The target is a MarR family transcriptional regulator, the 2-MHQ and catechol-resistance regulon repressor from Thermodesulfobacteriota.

Target sequence: MRKQPEKSQRQALNLYVKLMRATNRVTGDIHRHLAADKLTHSQFAVLEALYHLGPLSQGELGAKILRSNANLTTVVDSLEKKDLVRRMRAPEDRRRVTVTLTDAGEKLIGRVFPRHAKIVEHEFSVLSADEQEQLATLLKKLGKGK

Starting minibinder sequence: MTEEEYDKWLESLKKELIDDFIEYLRRIKKDYEEAGVDPKDEKNFLKGYRAEFKEFLKAFEKLANQ

Structure prediction before any mutation:
Amino acid sequence: MRKQPEKSQRQALNLYVKLMRATNRVTGDIHRHLAADKLTHSQFAVLEALYHLGPLSQGELGAKILRSNANLTTVVDSLEKKDLVRRMRAPEDRRRVTVTLTDAGEKLIGRVFPRHAKIVEHEFSVLSADEQEQLATLLKKLGKGK
Amino acid sequence: MTEEEYDKWLESLKKELIDDFIEYLRRIKKDYEEAGVDPKDEKNFLKGYRAEFKEFLKAFEKLANQ
Repeated sequence: MRKQPEKSQRQALNLYVKLMRATNRVTGDIHRHLAADKLTHSQFAVLEALYHLGPLSQGELGAKILRSNANLTTVVDSLEKKDLVRRMRAPEDRRRVTVTLTDAGEKLIGRVFPRHAKIVEHEFSVLSADEQEQLATLLKKLGKGK
Repeated sequence: MTEEEYDKWLESLKKELIDDFIEYLRRIKKDYEEAGVDPKDEKNFLKGYRAEFKEFLKAFEKLANQ
């Protein structure tokens, strides 16, 4: 005998769809501005992480940019072919391979990141500052599960 | 809400989700091709996005069937 869904279950399903739609809207202009510099969003995410956090292993990159490691190896390979990153053995543990920005990579992300930040600011401007703070609190709670 | 009404509502919501994703990918693909993003990079990115949507759709369906 099939249960009718409760109002709370229907509300959760609707929120799930809204979360996807909002994500797609916010990221839409991001893909376009990055394409002007011949970058996919995944490539930018790697460059951004390395720019702010310094050298990282591919495992650490995967954790920071919330992408599957299977696709990440291909992304890093592509960035290395573009001379934007390179793989190096960590000085503290030669078994640990890290990805680092090249000089060209650092110059590129240093130019692109400020433009990216302005676009992100604009995408959220449909919400007031108070609404943005409230949303951030709710998303943090949702992301932690508590 | 009748079982028939729920099924119709659920199918409408799922269709909305799938249609929005297809259009989103179409726009990304168009933007990358117009700007001259390397076709191999585009293919890898879109493959990753389809995989993520597949997982998202699975989670939606699991929630709908509780």

All structures and outcomes here were computed, with each verdict resting on a score for a predicted interface rather than on an experiment.

## Trial 1: Positions 63 and 64

Mutating binder Leu63 to Phe and Ala64 to Ile gave a poorer predicted binder than the starting design. Both original residues, near the end of helix 2, rested against target Leu13. Phe63 kept that contact but lost a backbone hydrogen bond to target Gln9, while Ile64 only grazed target Arg2. Binder Phe60 also left target Tyr16 and Val17, suggesting that the added bulk unseated this end of the helix.

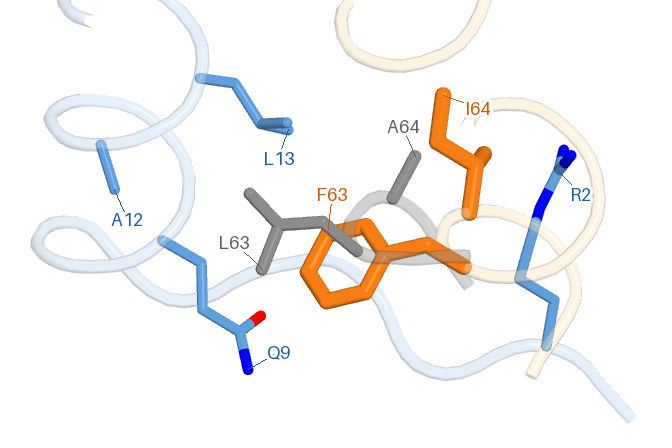
Leu63 to Phe and Ala64 to Ile near target Arg2, Gln9 and Leu13, with old side chains gray, new ones orange and target residues blue. Dashes in these pictures mark polar contacts in a single prediction; the discussion ignores those that don't recur across predictions.

## Trial 2: Positions 42 and 60

With binder Glu42 to Ile and Phe60 to Leu, predicted affinity decreased. Position 42 had only a faint contact with target Thr40 to lose. The Phe60 ring, however, had spanned target Leu13, Tyr16 and Val17, and leucine reached only Tyr16. Poorer coverage of this hydrophobic patch is the likelier cause, though the mutations were not separated.

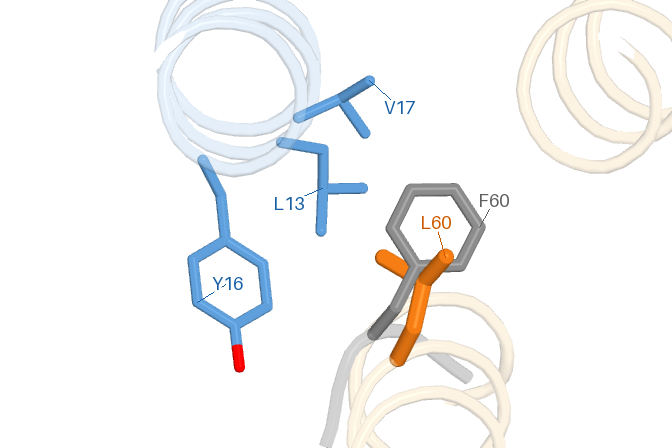
Phe60 to Leu beside target Leu13, Tyr16 and Val17.

## Trial 3: Positions 13 and 59

The variant carrying binder Leu13 to Phe and Ala59 to Leu ranked lower than the running best. Leu59 made fuller contact with target Tyr16, but Phe13 touched target Val17 without also reaching target Leu13 as the leucine had. Binder Trp9 lost target Arg10 and Leu13 as well, so the larger ring may have disturbed the fit of helix 1.

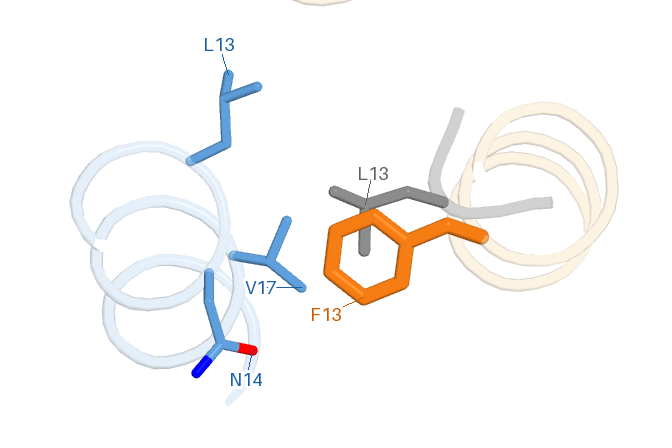
Binder Leu13 to Phe facing target Leu13, Asn14 and Val17.

## Trial 4: Positions 2 and 37

Computed binding went down with binder Thr2 to Ser and Val37 to Tyr. Position 2 skimmed target Gln4 either way. In the loop between the helices, Val37 had nestled against target Ala35 and Lys38. Tyrosine traded Lys38 for target Leu39 and Thr40, hydrogen bonding to the Leu39 backbone, while binder Ala35 lost its backbone hydrogen bond to target Lys38. A compact side chain may suit this turn better.

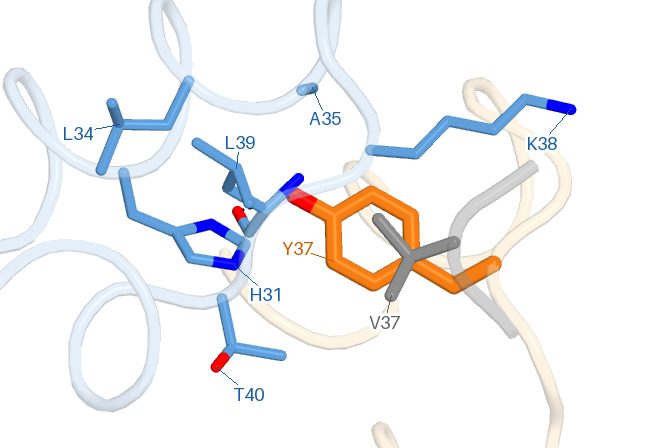
Val37 to Tyr among target Ala35, Lys38, Leu39 and Thr40.

## Trial 5: Positions 7 and 31

Binder Asp7 to Glu and Asp31 to Glu made a design far inferior by the score. The aspartates had formed salt bridges with target Arg2 and Arg32, respectively, and both were lost, along with a hydrogen bond from binder Asp41 to target Ser78. Glutamate has the same charge but is one carbon longer, so reach and geometry probably mattered at one or both sites.

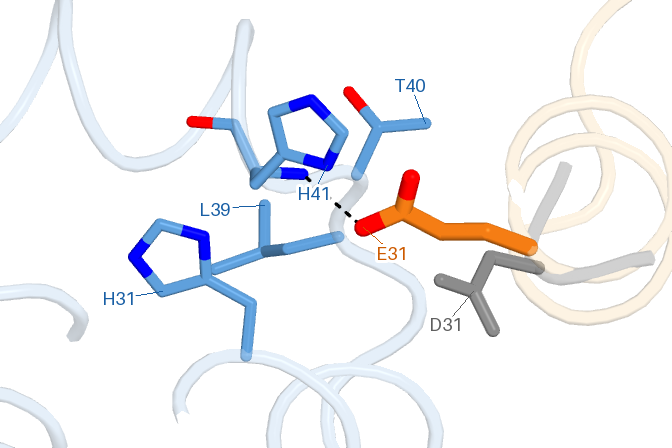
Asp31 to Glu near target His31, Thr40 and His41, with the old binder superimposed on the new pose.

## Trial 6: Positions 28 and 59

Pairing binder Ile28 to Thr with Ala59 to Leu left predicted affinity about the same, and the starting design remained the running best. The smaller, polar threonine gave up most of the contact with target His31, while Leu59 settled against target Tyr16. These effects may have cancelled, or both may have been minor.

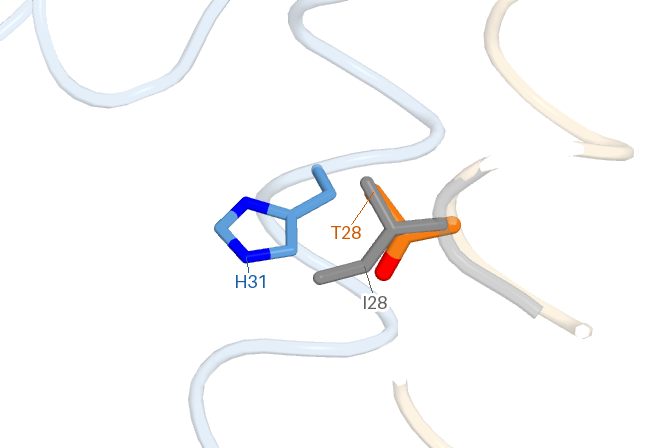
Ile28 to Thr next to target His31.

## Trial 7: Positions 35 and 48

A poorer predicted binder resulted from binder Ala35 to Val and Gly48 to Tyr. Tyr48 reached target Asn69, Ala70 and Asn71, where glycine had made no lasting contact. Val35 still met target Ala35 but lost the backbone hydrogen bond to target Lys38. As in trial 4, that loss accompanied a lower rank despite new contacts, hinting that the geometry around the turn mattered.

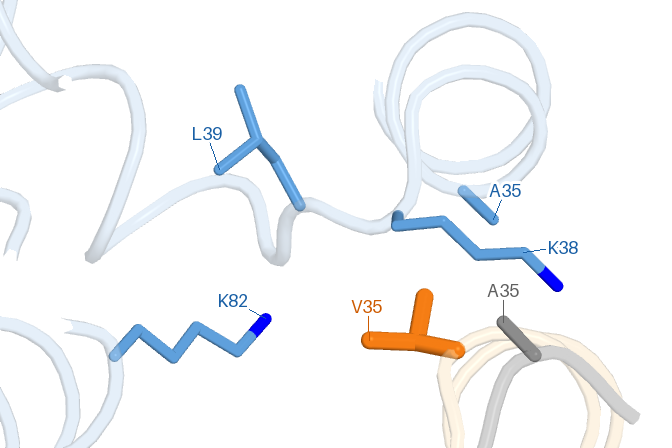
Binder Ala35 to Val near target Ala35, Lys38 and Leu39, with the old binder superimposed on the new pose.

## Trial 8: Position 16

On its own, binder Glu16 to Ile ranked about level with the running best and was not kept. Isoleucine still lay against target Arg21 but gave up the salt bridge to it and the contact with target Val17. That bridge appeared dispensable, perhaps because binder Asp20 also paired with the same arginine.

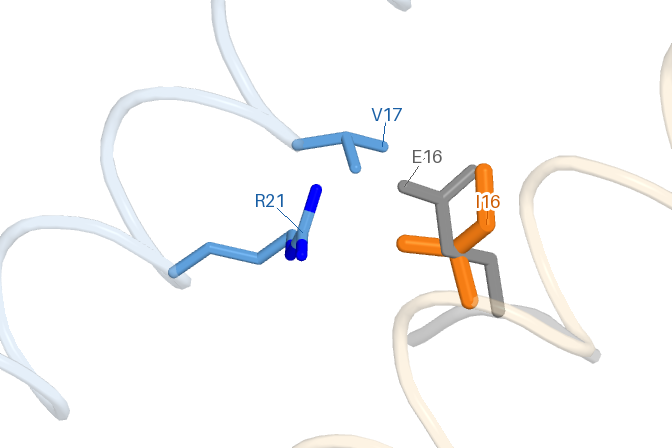
Glu16 to Ile beside target Val17 and Arg21.

## Trial 9: Position 49

Predicted affinity increased with binder Tyr49 to Lys, and this variant became the running best. The tyrosine had only brushed target Thr27, His31 and Arg67. Lysine sat near the like charge of Arg67, normally an unfavorable arrangement, and binder Tyr6 lost contact with target Arg2. The contacts do not explain the gain.

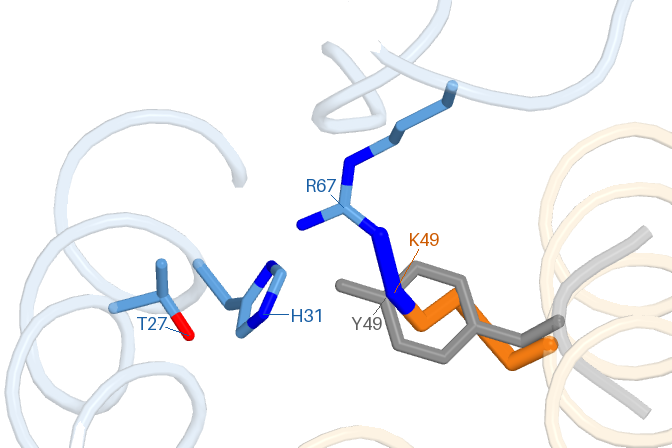
Tyr49 to Lys with target Thr27, His31 and Arg67.

## Trial 10: Positions 10 and 16

Adding binder Leu10 to Val and Glu16 to Ile produced a better predicted binder, and both were carried forward with Lys49. Neither residue at position 10 engaged the target consistently. Ile16 again lay along target Arg21 without a salt bridge, and binder Tyr24 gained contact with target Gly28. Since Ile16 alone had been neutral, the gain may reflect an indirect effect of Val10 or an interplay among the three mutations.

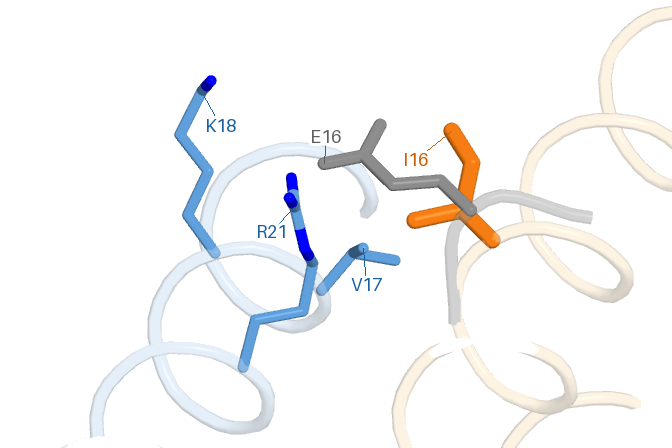
Glu16 to Ile near target Val17, Lys18 and Arg21.

## Trial 11: Positions 45 and 56

Computed binding went up with binder Phe45 to Asp and Phe56 to Ala, and both joined the running best. Phe45 had covered target Thr40, His41 and Ser42. Aspartate kept the Thr40 contact and hydrogen bonded to the backbone and side chain of Ser42, a plausible match for this polar patch. Ala56 replaced the ring's contacts with target Tyr16 and Met20 with a backbone hydrogen bond to Tyr16, and binder Ala51 reached target Asn69. Removing bulk may have let helix 2 settle differently, but neither mutation can take sole credit.

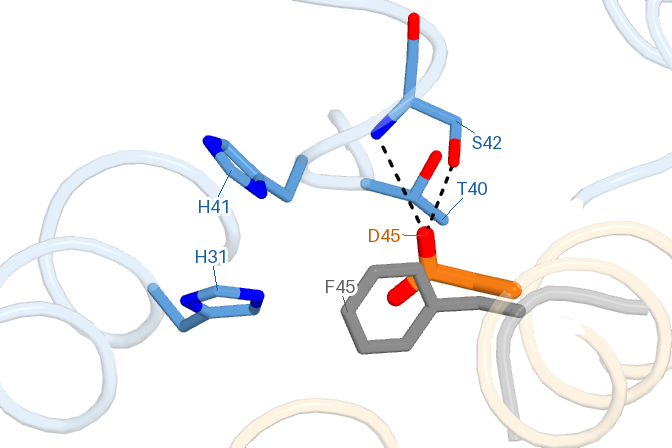
Phe45 to Asp facing target His31, Thr40, His41 and Ser42.

## Trial 12: Position 49

Changing binder Lys49 to Gln made no appreciable difference by the score, so lysine stayed. In the running best it only grazed target His41, whereas glutamine formed a hydrogen bond there. The new bond brought no evident benefit, and a positive charge at position 49 seemed unnecessary.

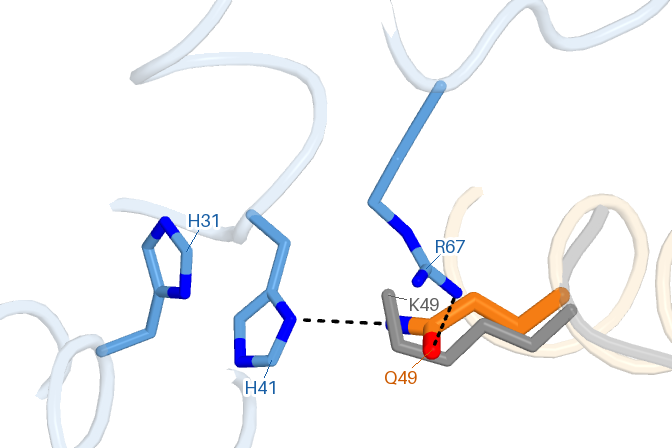
Lys49 to Gln near target His31, His41 and Arg67.

## Trial 13: Positions 45 and 52

The combination of binder Asp45 to Pro and Glu52 to Lys ranked far lower. The variant could not be placed reliably on the target, so any explanation is tentative. Proline would remove the aspartate's hydrogen bonds to target Ser42 and could distort helix 2, while Lys52 would put a positive charge near target Arg67.

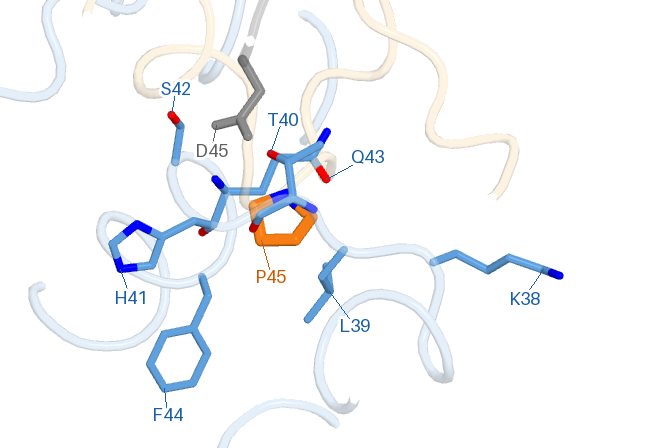
Asp45 to Pro near target Thr40, His41 and Ser42, with the variant overlaid on the earlier design's pose.

## Trial 14: Positions 6 and 17

Predicted affinity decreased sharply with binder Tyr6 to Phe and Leu17 to Lys. No trustworthy bound arrangement emerged. Tyr6 had touched target Arg2, Pro5 and Leu13, and Leu17 had sat against target Val17 and Met20. Placing a charge on that nonpolar surface seems more damaging than removing a hydroxyl, although neither mutation was tried alone.

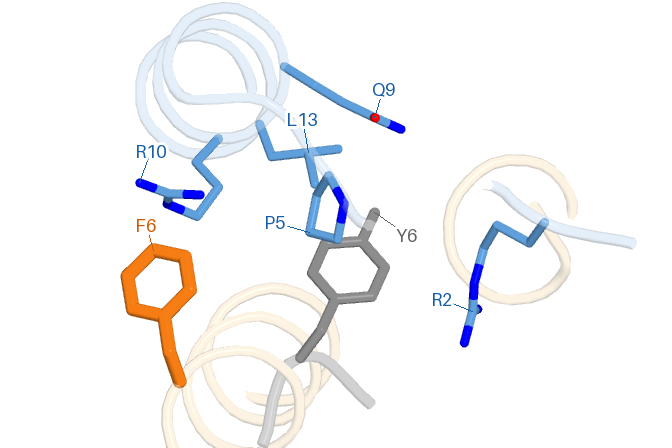
Tyr6 to Phe near target Arg2, Pro5 and Leu13, with the variant overlaid on the earlier design's pose.

## Trial 15: Position 1

The single mutation of binder Met1 to Tyr gave a far poorer predicted binder. Tyrosine kept the contact with target Arg10 and added Pro5, but lost the backbone hydrogen bond to target Gln4. Farther away, binder Trp9 lost target Asn14, binder Ala51 lost target Asn69, and binder Asp45 lost its bond to the target Ser42 backbone. The rigid ring may have shifted how the whole binder sat.

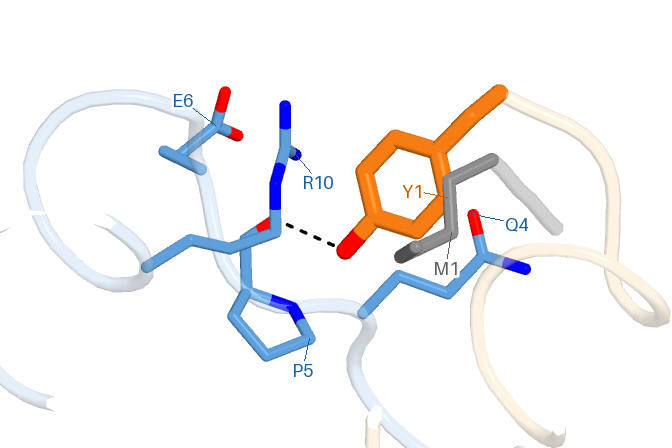
Met1 to Tyr beside target Gln4, Pro5 and Arg10.

## Trial 16: Position 45

Computed binding held about steady with binder Asp45 to Tyr, and aspartate was retained. Tyrosine exchanged the hydrogen bonds to target Ser42 for one to target His31 and spread across His31, Thr40, His41 and Ser42. The site apparently accepted either arrangement, which argues against negative charge or small size at position 45 being essential to the gain in trial 11.

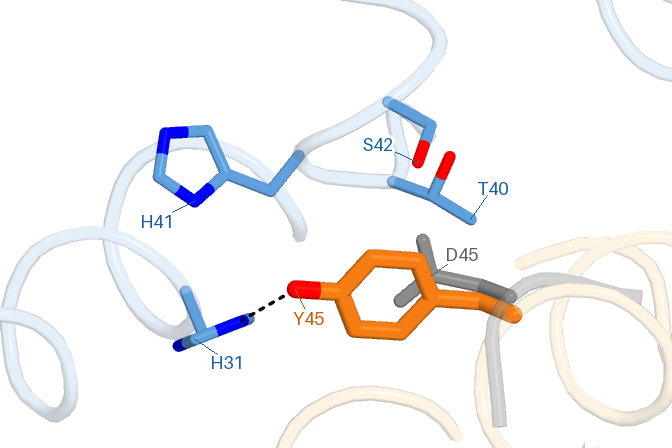
Asp45 to Tyr facing target His31, Thr40, His41 and Ser42.

## The overall best design

The design from trial 11 ranked far higher than the start and had a confidently predicted interface. It carried Leu10 to Val, Glu16 to Ile, Phe45 to Asp, Tyr49 to Lys and Phe56 to Ala.

Final sequence: MTEEEYDKWVESLKKILIDDFIEYLRRIKKDYEEAGVDPKDEKNDLKGKRAEFKEALKAFEKLANQ

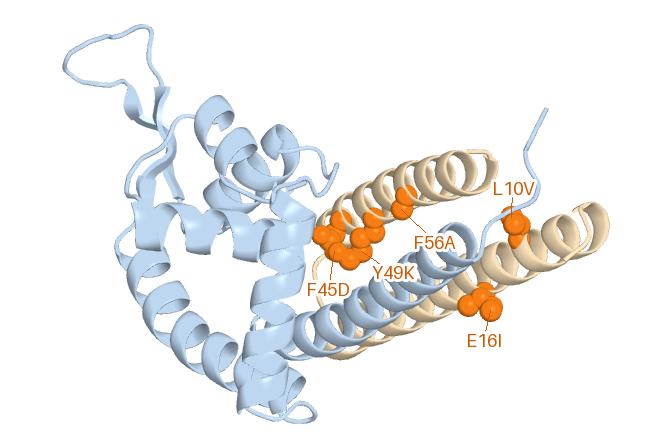
The whole final complex, with the target pale blue, the binder pale orange and side chains that differ from the start as orange spheres.

## What the predictions favor

The predictions favor hydrophobic coverage of target Leu13, Tyr16, Val17 and Met20, supplied by binder Trp9, Leu13, Leu17, Phe60, Leu63 and Ala64. Charge pairs accompanied it in the best design: binder Asp7, Asp20, Arg27 and Asp41 met target Arg2, Arg21, Asp29 and Lys82, respectively, though none was tested alone. The predictions also favor methionine at binder position 1 and compact residues at 35 and 37, which preserved backbone hydrogen bonds to target Gln4 and Lys38. With alanine at binder position 56, position 45 did about equally well with aspartate or tyrosine, both able to hydrogen bond. Binder position 49 accepted lysine or glutamine, and position 16 did not need its salt bridge.

The changes to avoid, mostly inferred from paired mutations, are extra bulk at binder positions 1, 13, 35, 37, 63 and 64, a smaller residue at 60, longer acids at 7 and 31, a charge at 17, and proline at 45 together with lysine at 52.